A binder for the DUF4160 domain-containing protein from Chloroflexota had to recognize a chemically mixed surface. Strand, loop and helix met at the site, and hydrocarbon side chains lay beside acidic and basic ones. The problem was to cover the nonpolar atoms while leaving nearby charges and backbone groups with either a partner or access to water.

The target sequence, possibly one domain of the protein, was: MSPTVLNRREHGFDVRIYTKDHAPAHVHVFNGDNEAKVSLDPIAVIDNWGFSNRDIKNILELILKYQARLLQVWDTYHPIRQEGDEDDSSE

The starting binder, a nanobody of 118 residues, was: EVQLVESGGGLVQPGGSLRLSCTASGMDVNSANVGWYRQAPGNQRELAATISSFGIIIYADSVKGRFTISRDKNTVYLQMNSLKPEDTAVYYCHLLYRDSSGRLRSYWGQGTQVTVSS

A model of the two together, with the target as the first chain:
């Protein structure tokens, strides 16, 4: 499951959080055939597949603008729980 | 493997300037994602400025026009002008890159205190 948190129509890029991804907190950013993987804290480009430098600048500014919301959504799907993590505790 | 040493923090009056430096031992920082982050007491660490590995520069709105990030050889700089009390924080440099084996490496400095106070 990969809910779109910021959509391309409104923001120029689809920004998705995958529910089965690992820490550190990051997003996948799409437009057309292009994809980038961007960490949220710190904000940095991890990987870029096809985006131009201008696109990356726009992506980073978008992520910075919505960082708090994106982290809140990340935490919804990847909660750090004091009572124990369901999947990690099975190991 | 990489050690980051920050310097240049201190106490300054409002309107003053400081220049922060972050030296990365054993590494040319021009090919890495580098950044300056800050954390005031009780707050989350937040981005002040970053340069991507391919040269894209982003500033937080709160510092835009007053701060300038740059890098040269193994050192990352933050020139901070027109300082305000709300700029008071511990400033951290950060380095993110893929090493020669393809592994993602992330390093934080220990932080340098900047205090802007009359």
């Amino acid at each position: 499951m990969s809910p779109t948190v910021l959509n391309r129509r409104e923001h120029g890029f689809d920004v998705r959080i995958y529910t089965k991804d690992h820490a550190p907190a990051h997003v996948h950013v799409f437009n057309g055939d292009n994809e980038a993987k961007v960490s949220l804290d710190p904000i940095a480009v991890i990987d870029n597949w096809g985006f131009s430098n201008r696109d990356i600048k726009n992506i980073l500014e978008l992520i910075l603008k919505y960082q708090a919301r994106l982290l809140q959504v990340w935490d919804t799907y990847h909660p750090i729980r004091q009572e124990g993590d369901e999947d990690d505790s099975s190991e | 493997e990489v050690q980051l040493v920050e310097s240049g923090g201190g106490l300054v009056q409002p309107g003053g300037s400081l220049r922060l430096s972050c030296t990365a031992s054993g590494m040319d920082v021009n090919s890495a994602n580098v950044g300056w982050y800050r954390q005031a007491p009780g707050n989350q660490r937040e981005l002040a400025a970053t340069i991507s590995s391919f040269g894209i520069i982003i500033y937080a709105d709160s510092v835009k026009g007053r701060f300038t990030i740059s890098r040269d050889k193994n050192t990352v700089y933050l020139q901070m002008n027109s300082l305000k009390p709300e700029d008071t924080a511990v400033y951290y440099c950060h380095l993110l890159y893929r090493d020669s084996s393809g592994r993602l490496r992330s390093y934080w400095g220990q932080g340098t205190q900047v205090t802007v106070s009359s």

All structures and binding effects described here were predicted by computation, and none was measured. Residues are numbered sequentially along each chain, without an antibody numbering scheme. A script chose the substitutions, and each design was built on and compared with the best one up to that point, called the reference.

In the starting model, the binder's CDR2 lay against a target helix, with F54, I56 and I58 packed along the stretch from N53 to E61, and binder I57 made a backbone hydrogen bond to target K57. Framework L47 met target L64 farther along. Binder Y37, H94 and W108 gathered around the target's loop residue P42, while binder Y37 and N33 hydrogen-bonded to the backbone of target I43 and V45, respectively. From CDR3, R98 formed a salt bridge with target D47, and L104 rested on target I46.

The first design carried F54M in CDR2, which on this prediction would make binding stronger. The phenylalanine had packed against target N53 and I56. Methionine kept the contact with I56 but exchanged N53 for the strand residue N48, and binder L96 gained a contact with target A44. A flexible nonpolar chain may have fitted between helix and strand more easily than a rigid ring. This design became the reference.

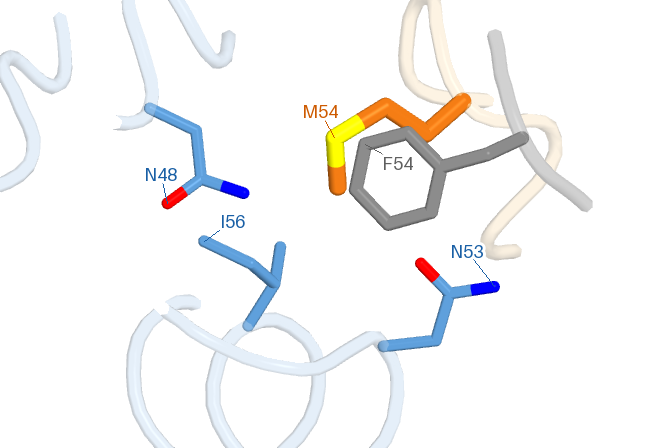
F54M near target N48, N53 and I56, with the old side chain in gray, the new one in orange and target residues in blue. The close-ups each come from a single predicted structure, whose polar contacts are dashed; a bond that most other predictions lack is treated as absent in the text.

The binder was next changed by G102A in CDR3, with no net effect on predicted binding. Neither glycine nor alanine made a lasting contact with the target. The added methyl group thus had nothing to cover, and any restriction of the loop's freedom brought no evident return. Glycine was retained.

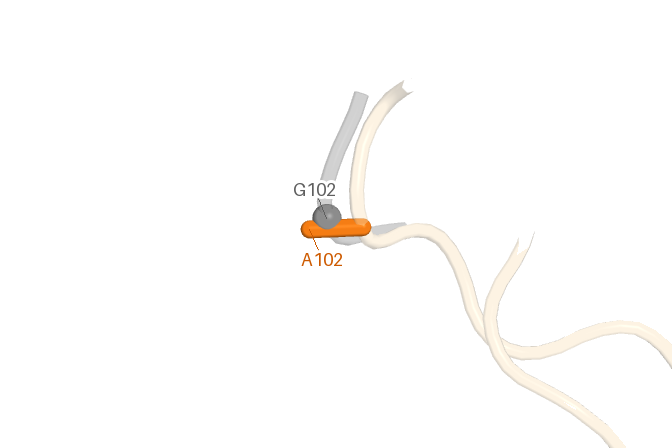
G102A, with no target residue close enough to be drawn.

In the presence of I57P and I58V, both in CDR2, modelled binding appeared greatly diminished. Proline lost the backbone hydrogen bond that binder I57 had made to target K57. The shorter valine still reached target L60 but no longer E61, and binder L96 parted from target A44. Proline lacks an amide hydrogen and constrains the chain, so it could have disturbed the local backbone, although its effect could not be separated from that of the valine. Neither substitution was kept.

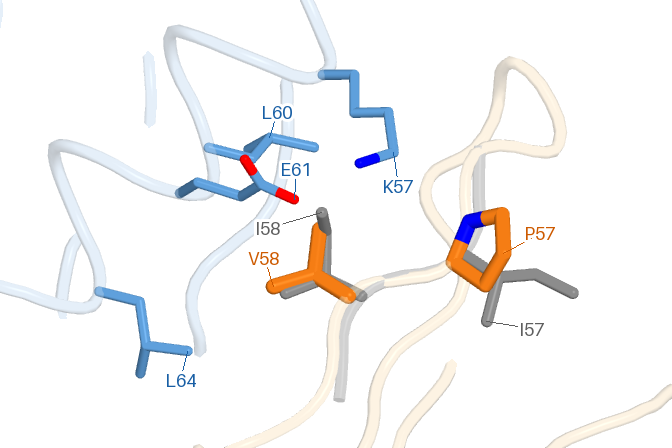
I57P and I58V beside target K57, L60, E61 and L64.

Under I58F alone, predicted binding was much worse. The ring kept the isoleucine's contacts with target L60 and E61 and extended to L64, but the binder shifted on the target. Binder N33 lost its packing on target A44, binder M54 left target I56, and the backbone hydrogen bond to target K57 broke. The larger side chain apparently could be accommodated only at the expense of contacts elsewhere, and the reference stood.

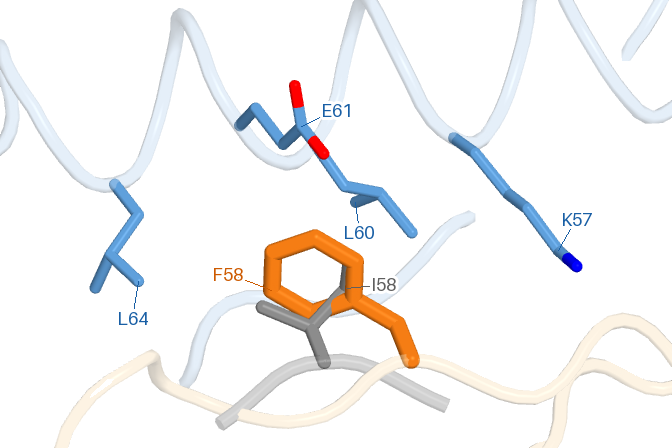
I58F beside target K57, L60, E61 and L64.

Together, I58A in CDR2 and L104M in CDR3 rendered the binder far less potent at binding the target in the model. Alanine touched target L60 without reaching E61, and methionine only grazed target I46, where leucine had covered both P24 and I46. The binder again shifted. New contacts formed, including a salt bridge from binder K64 to target E61, but binder N33 lost its hydrogen bond to the target backbone, and binder M54 and L96 left target N48 and A44. Poorer packing at either substituted position could have been responsible, and the pair was discarded.

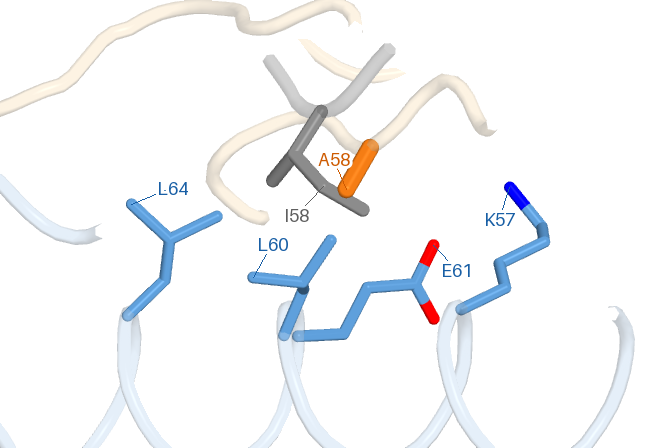
I58A beside target K57, L60, E61 and L64.

Another design combined I56D in CDR2 with S106H in CDR3, which on this prediction would make binding far weaker. No reliable binding geometry emerged. In the reference, binder I56 had lain on target N53, I56 and K57, whereas S106 had no persistent partner. The aspartate was therefore the likelier cause, though it was not tested alone: a carboxylate is costly to strip of water, and a nearby lysine need not repay that cost. Both substitutions were set aside.

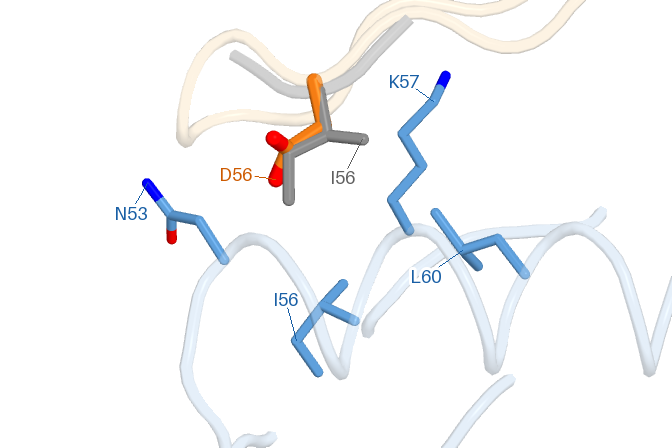
I56D, laid onto the reference pose, near target N53, I56, K57 and L60.

The binder was then changed by I58L in CDR2 and L96R in CDR3, and what followed for predicted binding was severe impairment. The complex adopted a different arrangement. Residue 58 moved from target L60 and E61 to P24 and I46, while arginine formed a salt bridge with target D41 in place of the leucine's packing on A44. Altered branching at one position or a long, charged chain at the other may have unsettled the original fit. The new contacts belonged to a less favorable complex, and the reference was unchanged.

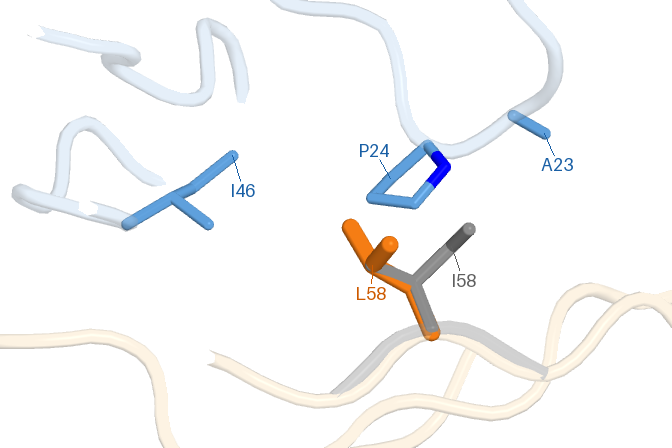
I58L near target A23, P24 and I46, with the old binder laid onto the new pose.

In the presence of I56H alone, computed binding appeared sharply diminished. The isoleucine's packing on target N53, I56 and K57 gave way to a model in which the binder could not be placed with confidence. Histidine is flat and polar, and aspartate is charged, so the two results at this position suggested a need for an aliphatic group against the helix. Histidine was not carried forward.

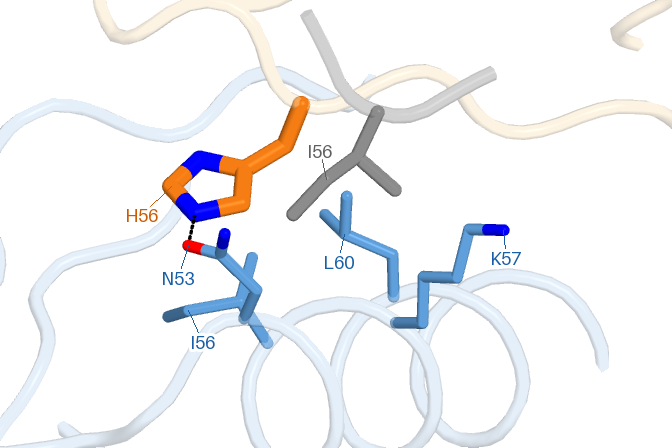
I56H near target N53, I56, K57 and L60.

Under L104A, predicted binding was worse. Shortening this CDR3 side chain removed its packing on target P24 and I46. A hydrogen bond appeared between its backbone and that of E86, in the target's acidic tail, but evidently did not compensate. The contacts alone could not establish whether the cost came from lost packing or from a change in how the loop lay. Leucine stayed.

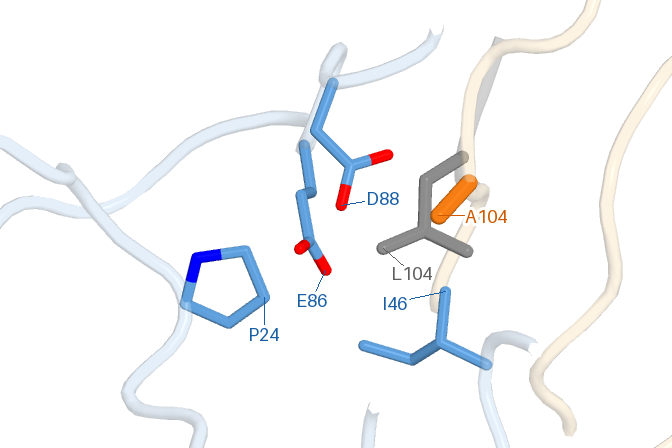
L104A with target P24, I46, E86 and D88.

S53Y, in CDR2, rendered the binder more potent at binding the target, according to the model. Serine had scarcely reached the target's strand residue V45, whereas tyrosine packed against it. The neighboring binder M54 also settled onto V45, giving up target N48. The gain plausibly came from fuller burial of the valine between an aromatic ring and a methionine. This design became the reference.

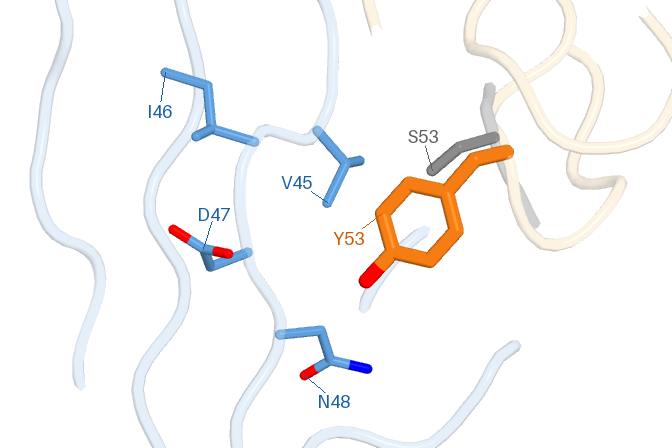
S53Y beside target V45, I46, D47 and N48.

The next design carried N30T in CDR1 and I56V in CDR2, which on this prediction would make binding stronger. Residue 30 had no regular contact with the target before or after. Valine preserved the packing on target N53, I56 and K57, and binder Y53 gained a hydrogen bond to the backbone of target N48. Unlike aspartate or histidine, valine kept the branched hydrocarbon character of isoleucine, and its smaller size may have let the loop settle. Neither substitution could be credited alone, and both passed into the new reference.

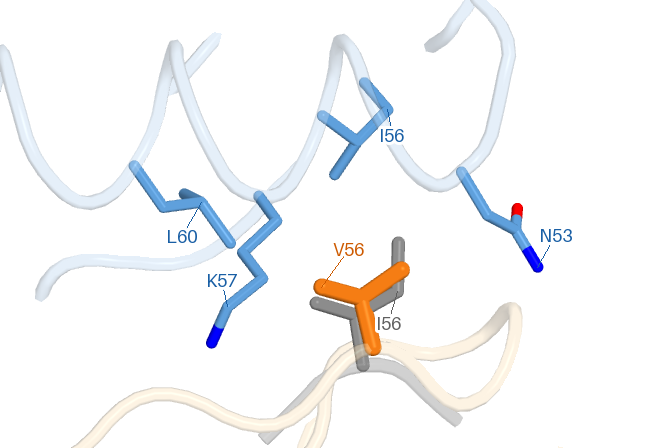
I56V against target N53, I56, K57 and L60.

The binder was changed by T50Y in CDR2, and predicted binding showed essentially no net effect. Threonine had only brushed target I43. Tyrosine packed on target A44 and L60 and hydrogen-bonded to the backbone of V45, while binder S52 and M54 gained contacts with target V45 and N48, respectively. Why this more extensive interface brought no advantage was not apparent from the contacts. Threonine remained in the reference.

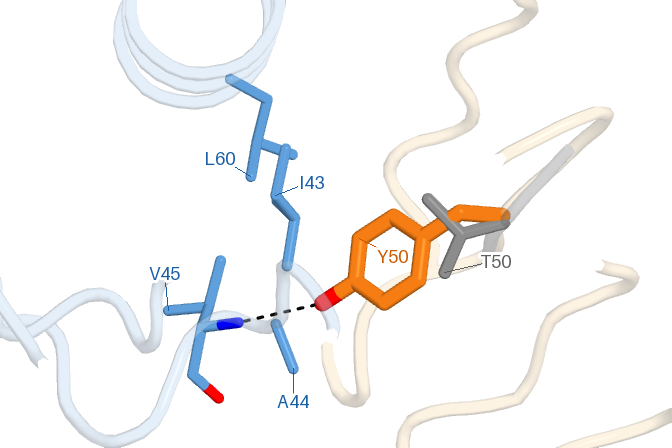
T50Y among target I43, A44, V45 and L60.

In the presence of Y53I in CDR2 and S106D in CDR3, modelled binding appeared diminished. Isoleucine still packed on target V45, but it had no hydroxyl group, and the hydrogen bond to the backbone of target N48 was lost. Residue 106 remained without a steady partner. The result was consistent with tyrosine offering more than nonpolar bulk, although the added negative charge might also have mattered. The pair was not adopted.

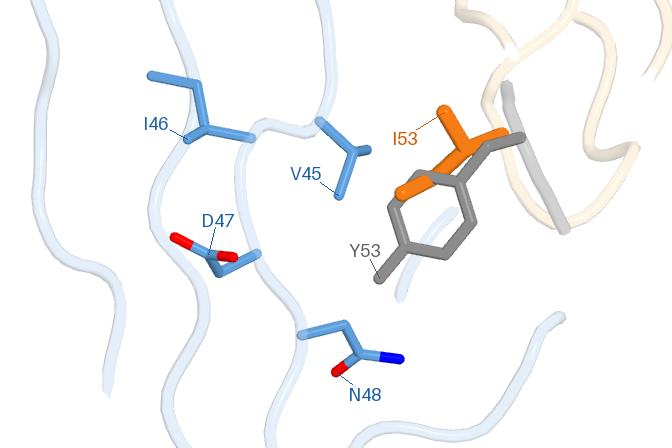
Y53I beside target V45, I46, D47 and N48.

Under T50D, predicted binding was far worse. Threonine's slight contact with target I43 had suggested little to lose, yet with aspartate no dependable pose was found. Tyrosine at this position had met target A44, L60 and the backbone of V45, so a carboxylate would probably have been enclosed in largely nonpolar surroundings without a countercharge. The position seemed to tolerate bulk better than negative charge, and the reference stood.

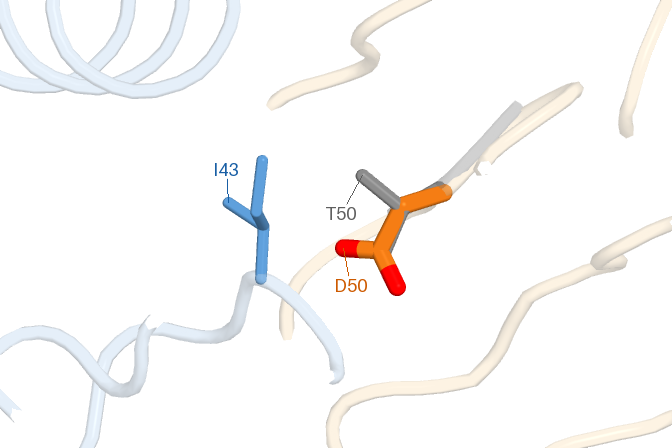
T50D, laid onto the reference pose, near target I43.

L104K rendered the binder much less potent at binding the target in the calculation. Lysine abandoned the leucine's contacts with target P24 and I46 and formed a salt bridge with D87 in the acidic tail. The binder shifted, and its L96 lost contact with target A44. An exposed ion pair competes with water and may have been poor compensation for the disturbed fit. The substitution was dropped.

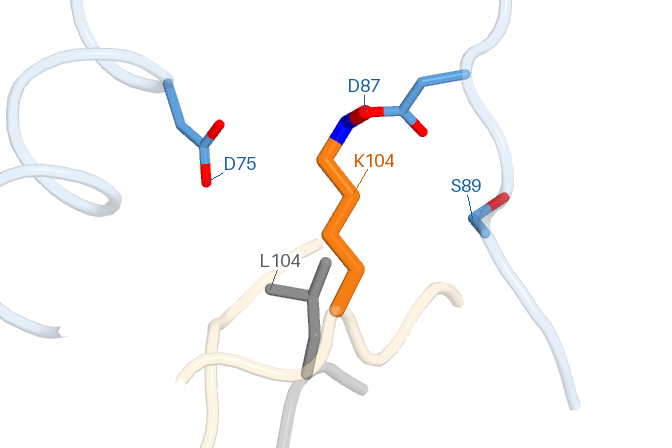
L104K with target D75, D87 and S89, with the old binder laid onto the new pose.

A further design joined N33F in CDR1 to H94L in CDR3, which on this prediction would make binding much weaker. The model gave no trustworthy placement for the binder. Asparagine had packed on target A44 and hydrogen-bonded to the backbone of V45, and histidine had rested against target P42. Phenylalanine could not supply that side-chain hydrogen bond, and leucine replaced a flat ring with a branched chain. Either change could have undone the fit, and neither was retained.

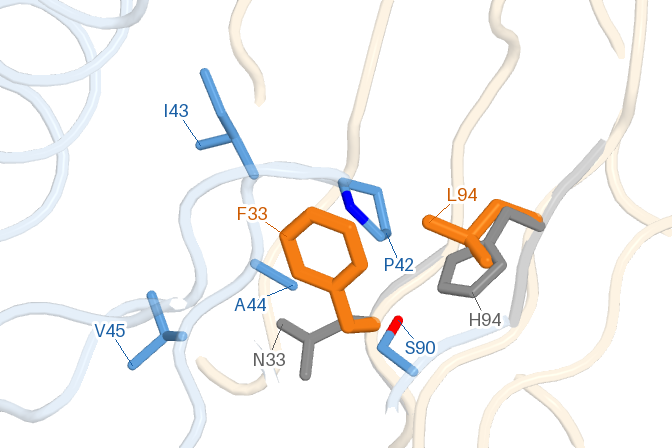
N33F and H94L, laid onto the reference pose, near target P42, I43, A44 and V45.

The binder was changed by L104D, with about no net effect on predicted binding. Aspartate lost the packing on target P24 and barely reached I46, but binder L96 took up contact with I46, which may have compensated. Nonpolar packing by residue 104 was therefore not indispensable. Alanine and lysine had both engaged the acidic tail, which an aspartate would tend to repel, though that link to their poorer outcomes was only an inference. The reference kept its leucine.

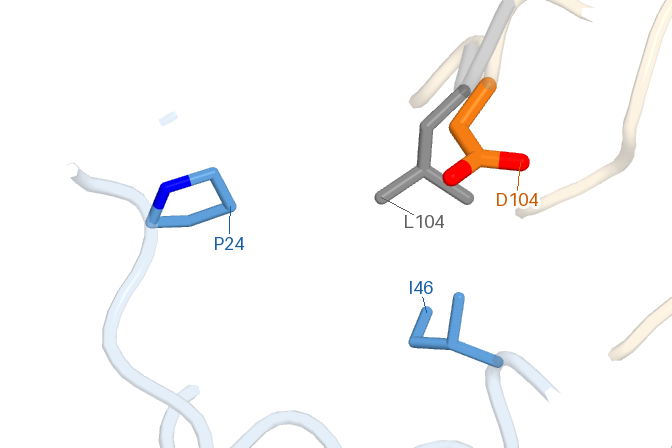
L104D near target P24 and I46.

The best design overall carried N30T, S53Y, F54M and I56V, and was predicted to bind far better than the starting nanobody. Its interface was modelled with confidence. It included salt bridges from binder R45 to target D41 and from binder R98 to target D47, although R98 also lay close to the like charge of target K37.

Its sequence was: EVQLVESGGGLVQPGGSLRLSCTASGMDVTSANVGWYRQAPGNQRELAATISYMGVIIYADSVKGRFTISRDKNTVYLQMNSLKPEDTAVYYCHLLYRDSSGRLRSYWGQGTQVTVSS

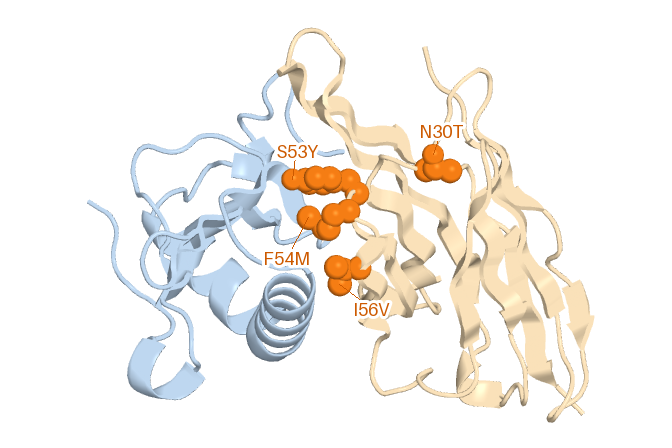
The whole final complex, with the target in pale blue, the binder in pale orange and the side chains that differ from the start as orange spheres.

For this target, the predictions favored a binder that laid nonpolar side chains along the helix while hydrogen-bonding to the backbone of the neighboring loop and strand. CDR2 did best with tyrosine at 53, covering target V45 and reaching the backbone of N48, and with flexible methionine at 54, between target V45 and I56. A compact, branched hydrocarbon such as valine suited binder position 56. Binder I57 supplied a backbone hydrogen bond to target K57, and isoleucine at 58 packed on target L60. Every design that altered position 58 fared much worse, although only phenylalanine was tested alone. Binder N33 and L96 at the strand, Y37, H94 and W108 around target P42, and L47 on target L64 completed the core, though none was varied on its own.

The predictions argued against aspartate at binder position 50, histidine at 56, and alanine or lysine at 104, where leucine and aspartate performed about equally. Less directly, they disfavored aspartate at 56, proline at 57, arginine at 96 and the joint replacement of N33 and H94. Added contacts, even salt bridges, brought no predicted benefit when they came with a displaced binder, and the favored substitutions were those that refined the fit already present.